Student: Which surface does this minibinder cover? The target is the thiosulfate sulfurtransferase GlpE from Pasteurellaceae.

Target: MTTDIATVTAQQAWQQVQDNQAVLLDIRDLKNFSYRHPPQAFHLTNQSYGEFLDRYDYDFPILVMCYHGVSSLNVAHFLIEQGFDHVASVQGGFEGWLRAGLPYESDLQSE

Starting binder: SPNLSPAEREREAEADRERLAMLAELKEIVREAKSGEGVDWANIIARLESLAGRVKAALAKYGFDNKKLQLFLALVLHYLGRAIEAA

Predicted structure:
Amino acid sequence: MTTDIATVTAQQAWQQVQDNQAVLLDIRDLKNFSYRHPPQAFHLTNQSYGEFLDRYDYDFPILVMCYHGVSSLNVAHFLIEQGFDHVASVQGGFEGWLRAGLPYESDLQSE
Amino acid sequence: SPNLSPAEREREAEADRERLAMLAELKEIVREAKSGEGVDWANIIARLESLAGRVKAALAKYGFDNKKLQLFLALVLHYLGRAIEAA
Repeated sequence: MTTDIATVTAQQAWQQVQDNQAVLLDIRDLKNFSYRHPPQAFHLTNQSYGEFLDRYDYDFPILVMCYHGVSSLNVAHFLIEQGFDHVASVQGGFEGWLRAGLPYESDLQSE
Repeated sequence: SPNLSPAEREREAEADRERLAMLAELKEIVREAKSGEGVDWANIIARLESLAGRVKAALAKYGFDNKKLQLFLALVLHYLGRAIEAA
């Protein structure tokens, strides 16, 4: 399909993040992000969008992750329209991340 | 989304071409603003103000409800605000 958004596997995404070759944008809501999220992920929200624009140049590779791998396609398309040159969606979202056995962090304090 | 007539599609394509040309200009301005030392903030601000005016003119020309132009205006204004803070 000629208009498909580029995709990567969760394992490919983690490798690129570890190598500082891309930034992983987690677009899930604060509850889901705080509970568990990929290490080094940038939590992209309406509130953090300005910070994202300031930190990353248009030619820096962007990987977009949602929960199930569907809504990230729409956000990836939006970012391409905003001028970002290299945008891909993470297949399977955070669900796929967990199935791949990849690491995660939590912002929640439990005592 | 609604179906567009051929004339409406052409008008949307014209608006999109103008937006993409202005986006290329914005990306160049932003690259210069992020270059570090010796940034001419007065020049950056003037170019962003001019660009914002051109986007507003495009909205008047193609319709104030044009979502892509509305979002693009917000993008230009974001960078204008940052440049004013840096100056």

Tutor: It covers two helical stretches and their adjoining loops, from Gly50 to Tyr58 and around Glu81 to Asp85. This patch mixes acidic and hydrophobic side chains and faces binder helices 1 and 3. All structures and binding outcomes here are computed predictions, not measurements. Each step edits the incumbent, the best binder so far.

Student: Would the K34I and H78Y variant bind less well than the starting design?

Tutor: Yes, far less well by prediction, with no reliable pose. Isoleucine cannot reproduce binder Lys34's salt bridge to target Asp57 or its backbone hydrogen bonds. Tyrosine may also fit poorly where binder His78 bonds to target Asp54.

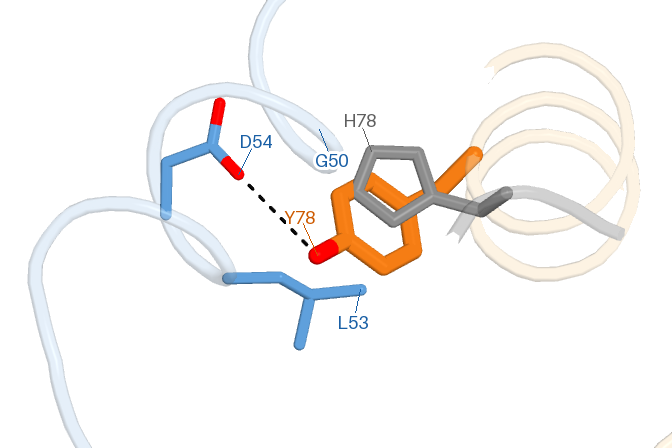
H78Y beside target Gly50, Leu53 and Asp54, with the old side chain gray, the new one orange and target residues blue. Dashes in these pictures mark polar contacts in a single prediction; the text follows the consensus of the predictions, so the two can differ.

Student: True or false: R11L with Y79F strengthens binding.

Tutor: True, predicted binding improves greatly, and both edits enter the incumbent. Binder Tyr79 touches and hydrogen-bonds to target Tyr58, whereas phenylalanine, lacking the hydroxyl, rests against target Leu53. That hydrophobic pairing may explain the gain, though binder position 11, without a steady contact, could help indirectly.

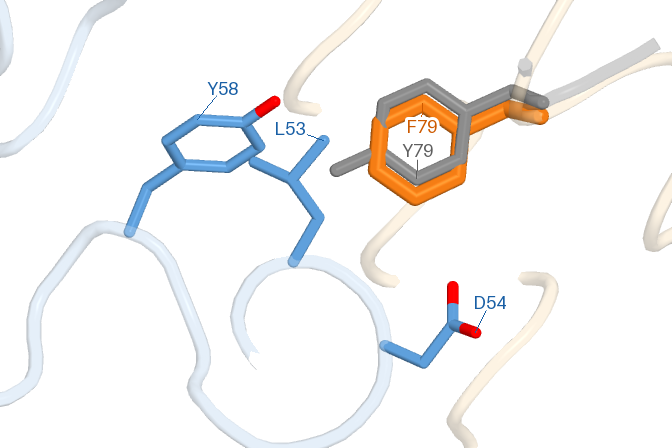
Y79F with target Leu53, Asp54 and Tyr58.

Student: Do L23H and H78N render the binder less effective?

Tutor: Yes, much less effective in the model, which cannot place it confidently. Binder Leu23 lies against target Gln82 and Gly83, and binder His78 against target Gly50 and Leu53. A polar ring at the first site and a smaller amide at the second may spoil that packing.

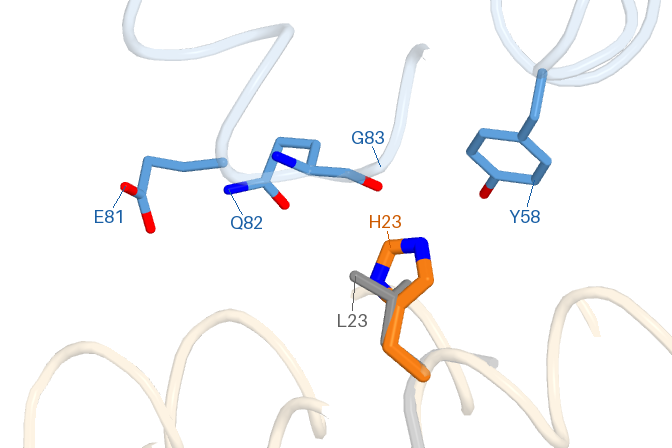
L23H, laid onto the earlier pose, near target Tyr58, Gln82 and Gly83.

Student: Is the binder improved by R19A and L26I?

Tutor: It appears not; predicted binding worsens sharply. Alanine loses binder Arg19's salt bridge and backbone hydrogen bond to target Glu81, and binder Lys68's bridge to that glutamate also goes. This probably matters more than Ile26 in the binder losing a faint touch on target Tyr58.

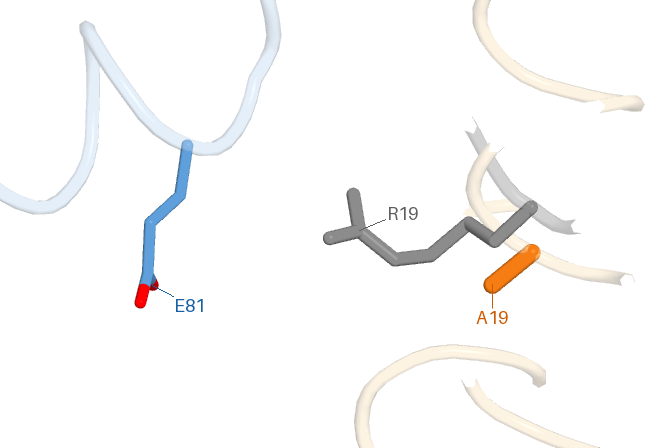
R19A with target Glu81.

Student: How does the L23Y and K34V variant fare against the incumbent?

Tutor: It is predicted to fare far worse, without a dependable pose. The incumbent's Lys34 donates hydrogen bonds to the backbone of target Leu53, Asp54 and Tyr56, which valine's side chain cannot do. Tyrosine may also be too bulky beside target Gly83.

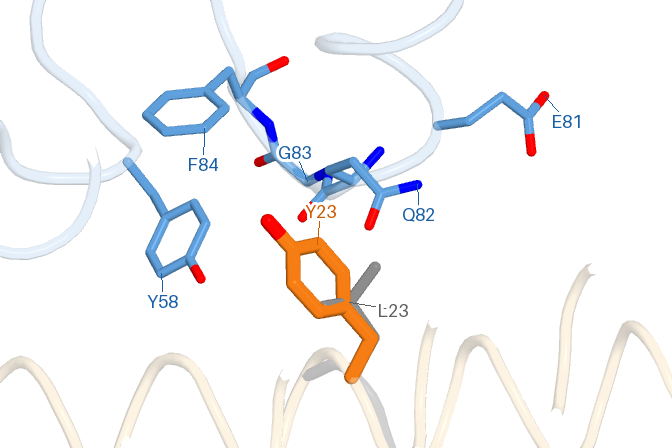
L23Y, overlaid on the earlier pose, near target Gln82, Gly83 and Phe84.

Student: Would K34M with F79L hurt the binder's grip?

Tutor: Yes, the modelled grip weakens greatly and placement becomes uncertain. Methionine has roughly lysine's length but no charge for target Asp57, while leucine offers target Leu53 less surface than phenylalanine does. Either could be responsible.

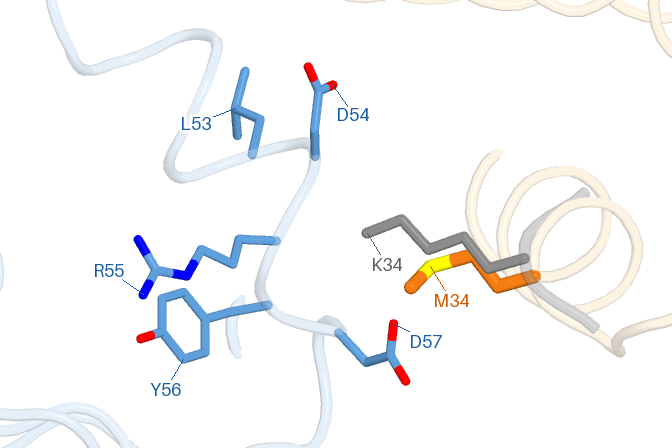
K34M, set on the earlier pose, beside target Leu53 through Asp57.

Student: Would the K34S and F79L variant bind less well than the incumbent?

Tutor: Yes, it is expected to bind far less well, again with no trustworthy pose. Serine can hydrogen-bond but is probably too short to reach the target backbone as lysine does. Since F79L recurs, its share remains unknown.

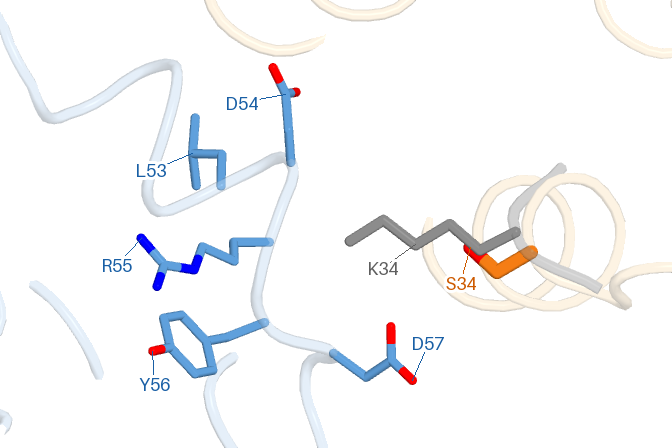
K34S, set on the earlier pose, beside target Leu53 through Asp57.

Student: True or false: L26K with H78W strengthens binding.

Tutor: False; computed binding gets much weaker. Binder Trp78 still covers target Gly50 and Leu53 but lacks histidine's hydrogen bond to Asp54, and binder Lys26 only grazes the target. Binder Leu71 gains target Phe78, yet the binder's Arg19, Leu75 and Arg82 each lose an interaction, suggesting a disturbed fit.

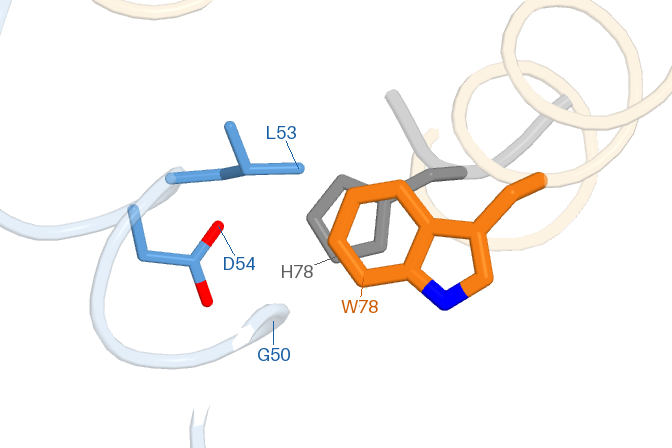
H78W with target Gly50, Leu53 and Asp54.

Student: Do L23H and F79Y make the binder less effective?

Tutor: Yes, far less effective by prediction, with no convincing pose. F79Y trades the phenylalanine on target Leu53 for the starting tyrosine, which does allow a defined interface. Suspicion for the lost pose therefore falls on histidine replacing leucine against target Gln82 and Gly83.

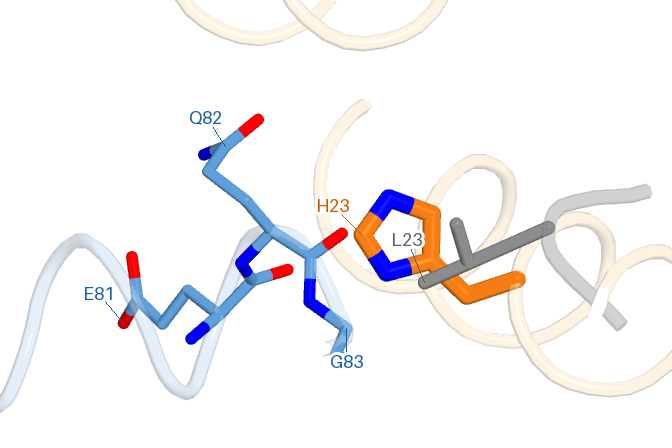
L23H with target Glu81, Gln82 and Gly83.

Student: Is the binder improved by K68N and R82H?

Tutor: It appears not; modelled binding falls steeply. Binder Asn68 loses lysine's salt bridge to target Glu81, and binder His82 only brushes target Asp54, where arginine packs and pairs its charge. Shorter, largely neutral side chains seem ill suited to these acids.

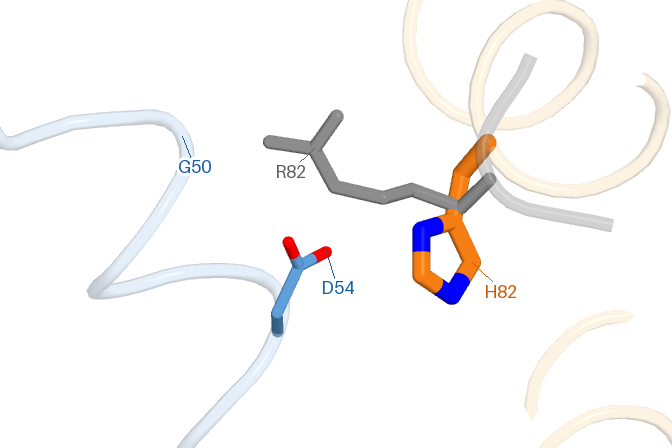
R82H with target Gly50 and Asp54.

Student: How does R19K with K68Y fare?

Tutor: Far worse, the model predicts, and it leaves the pose unresolved. The incumbent's Arg19 and Lys68 both pair with target Glu81. Tyrosine removes one charge, while lysine keeps the other but may lack arginine's reach and spread of hydrogen-bond donors.

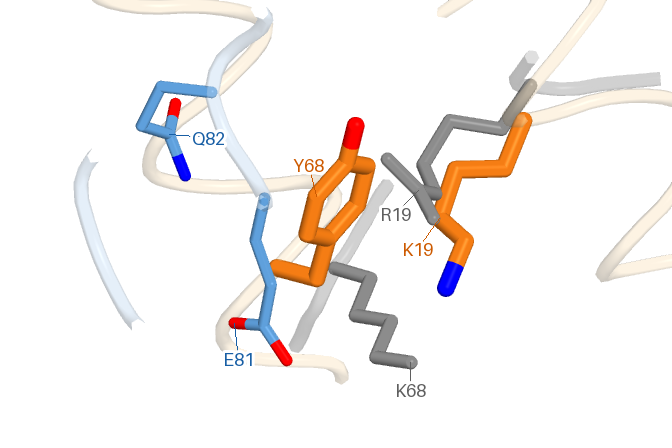
K68Y and R19K with target Glu81 and Gln82.

Student: Would I44V with L75Q hurt the grip?

Tutor: No, it is predicted to improve greatly, and both edits join the incumbent. Binder Leu75 rests on target Leu53; glutamine instead hydrogen-bonds to target Tyr58 and to Gln82's side chain and backbone. Binder Leu71 also gains target Phe78. Satisfying those polar groups plausibly drives the gain, though I44V, in helix 2 without steady target contact, may contribute.

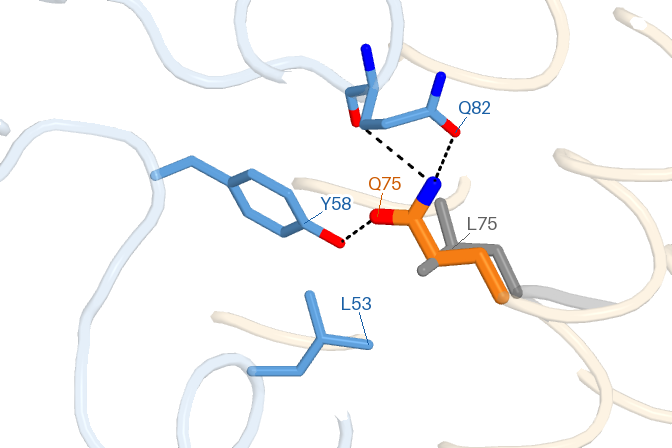
L75Q with target Leu53, Tyr58 and Gln82.

Student: Would the K27M and L71Y variant bind less well than this new incumbent?

Tutor: Yes, far less well in the prediction, which settles on no clear pose. Binder Lys27 lies along target Tyr58, bonds to Gly83's backbone and pairs with Asp85. Methionine cannot supply those polar links, and tyrosine at binder position 71 may crowd target Phe78.

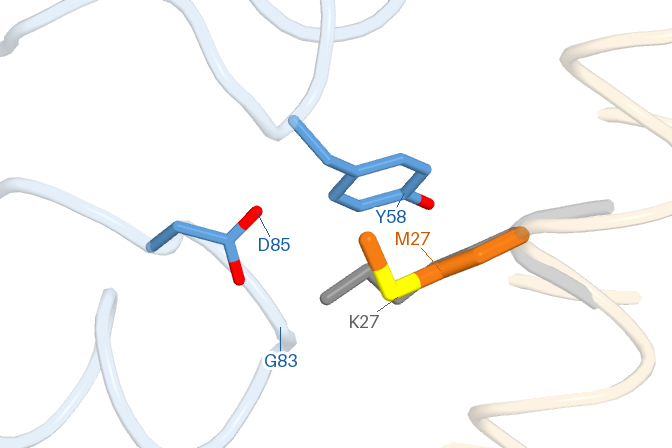
K27M, laid onto the earlier pose, with target Tyr58, Gly83 and Asp85.

Student: True or false: K34T with Q75F strengthens binding.

Tutor: False; predicted binding is much weaker and the pose unreliable. Threonine lacks the charge that pairs with target Asp57, and phenylalanine cannot make glutamine's hydrogen bonds to target Tyr58 and Gln82. Both losses probably count.

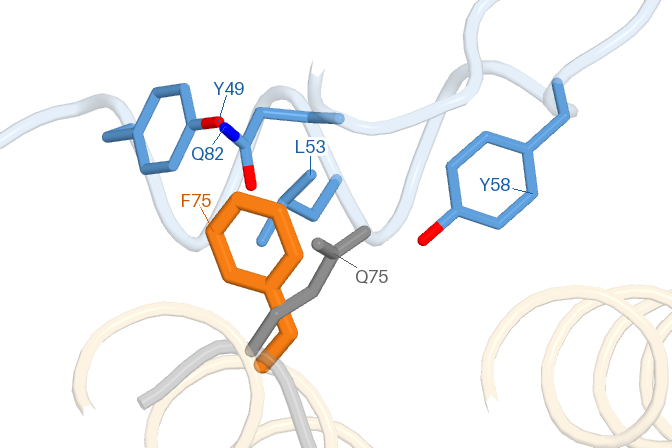
Q75F with target Tyr49, Leu53, Tyr58 and Gln82.

Student: Do L23K and F79Q render the binder less effective?

Tutor: Yes, much less effective as modelled, with no secure placement. Both edits put polar groups where hydrophobic ones pack, against target Gln82 and Gly83 for the first and Leu53 for the second. Shielding those groups from water may be costly.

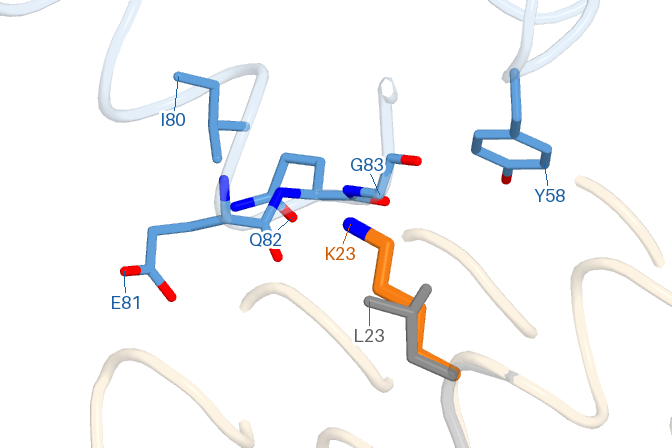
L23K, overlaid on the earlier pose, near target Tyr58, Gln82 and Gly83.

Student: Is the binder improved by D16E and L71D?

Tutor: It appears not; predicted binding is about the same, so the incumbent stays. Binder position 16 has no steady contact either way, and binder Asp71 meets target Phe78 as leucine does. Binder Arg19 loses its salt bridge to target Glu81, so that bridge seems dispensable here.

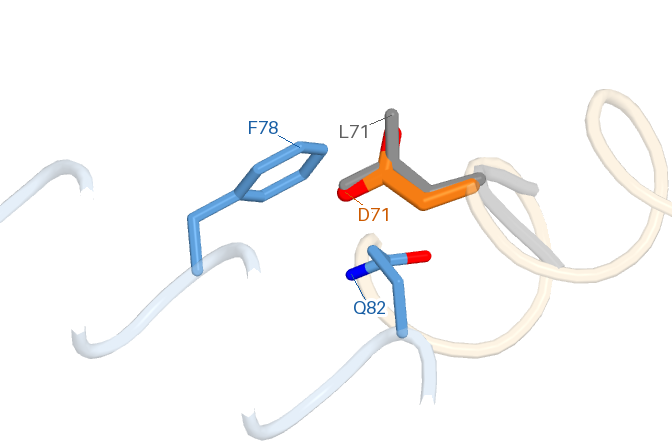
L71D with target Phe78 and Gln82.

Student: How does L23P with L26H compare with the incumbent?

Tutor: It is expected to fare far worse. Binder Pro23 keeps target Gln82 but loses Gly83, while binder His26, like leucine, only skims target Tyr58. Despite new contacts elsewhere, binder Arg19 and Lys34 lose hydrogen bonds to the backbone of target Glu81 and Asp54, respectively. Proline may distort helix 1, which carries both.

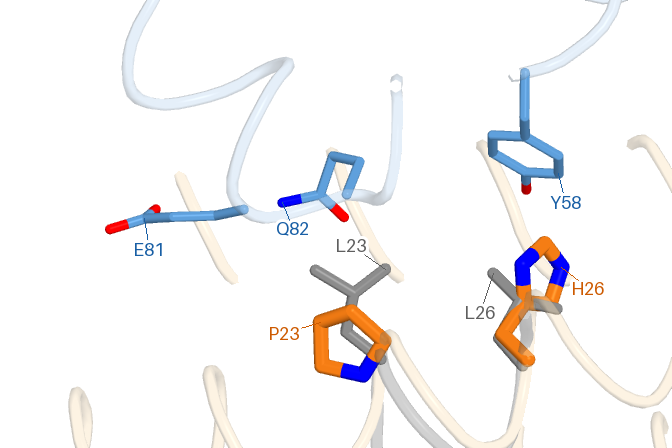
L23P and L26H near target Tyr58, Glu81 and Gln82, with the old binder laid onto the new pose.

Student: Would K34F with F79V hurt the grip?

Tutor: Yes, the predicted grip weakens greatly. Neither new side chain holds a steady contact, so their links to the target between Leu53 and Asp57 vanish. The binder shifts, bringing its Arg19 and Lys68 against target Phe78 and taking its Lys27 off target Tyr58, as though one end has lost its anchor.

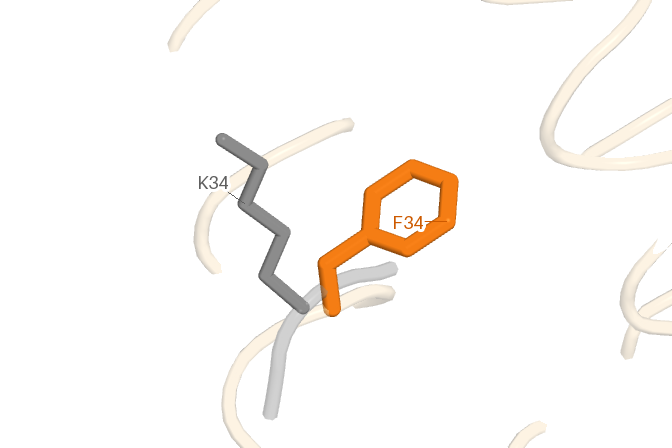
K34F, with the old binder laid onto the new pose and no target residue close enough to draw.

Student: Which design is best overall?

Tutor: The one carrying R11L, I44V, L75Q and Y79F. It is predicted to bind far better than the start, with a confidently modelled interface.

Final binder: SPNLSPAERELEAEADRERLAMLAELKEIVREAKSGEGVDWANVIARLESLAGRVKAALAKYGFDNKKLQLFLAQVLHFLGRAIEAA

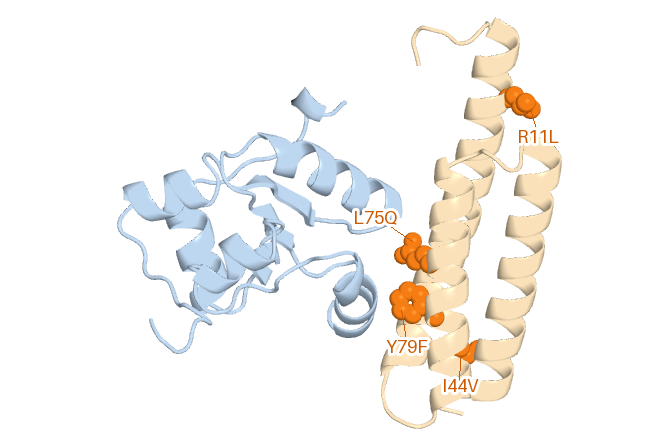
The final complex, with the target pale blue, the binder pale orange and side chains that differ from the start as orange spheres.

Student: What does this target want from a binder?

Tutor: The predictions favor long, positive side chains facing its acids: binder Arg19 and Lys68 at target Glu81, binder Lys27 at target Asp85, binder Lys34 at target Asp57, and binder Arg82 at target Asp54. Those on helix 1 also bond to the target's backbone.

They favor hydrophobic packing from binder Leu23, Val30 and Phe79, on target Gly83, Tyr58 and Leu53 respectively. Alongside sit hydrogen-bonding groups: binder Gln75 for target Tyr58 and Gln82, and binder His78 for target Gly50 and Asp54.

They argue against stripping the binder's positive charges, particularly Lys34, replacing its His78, shrinking its Phe79, or putting polar, aromatic or proline residues at its position 23. Because the edits come in pairs, each single-position preference remains an inference.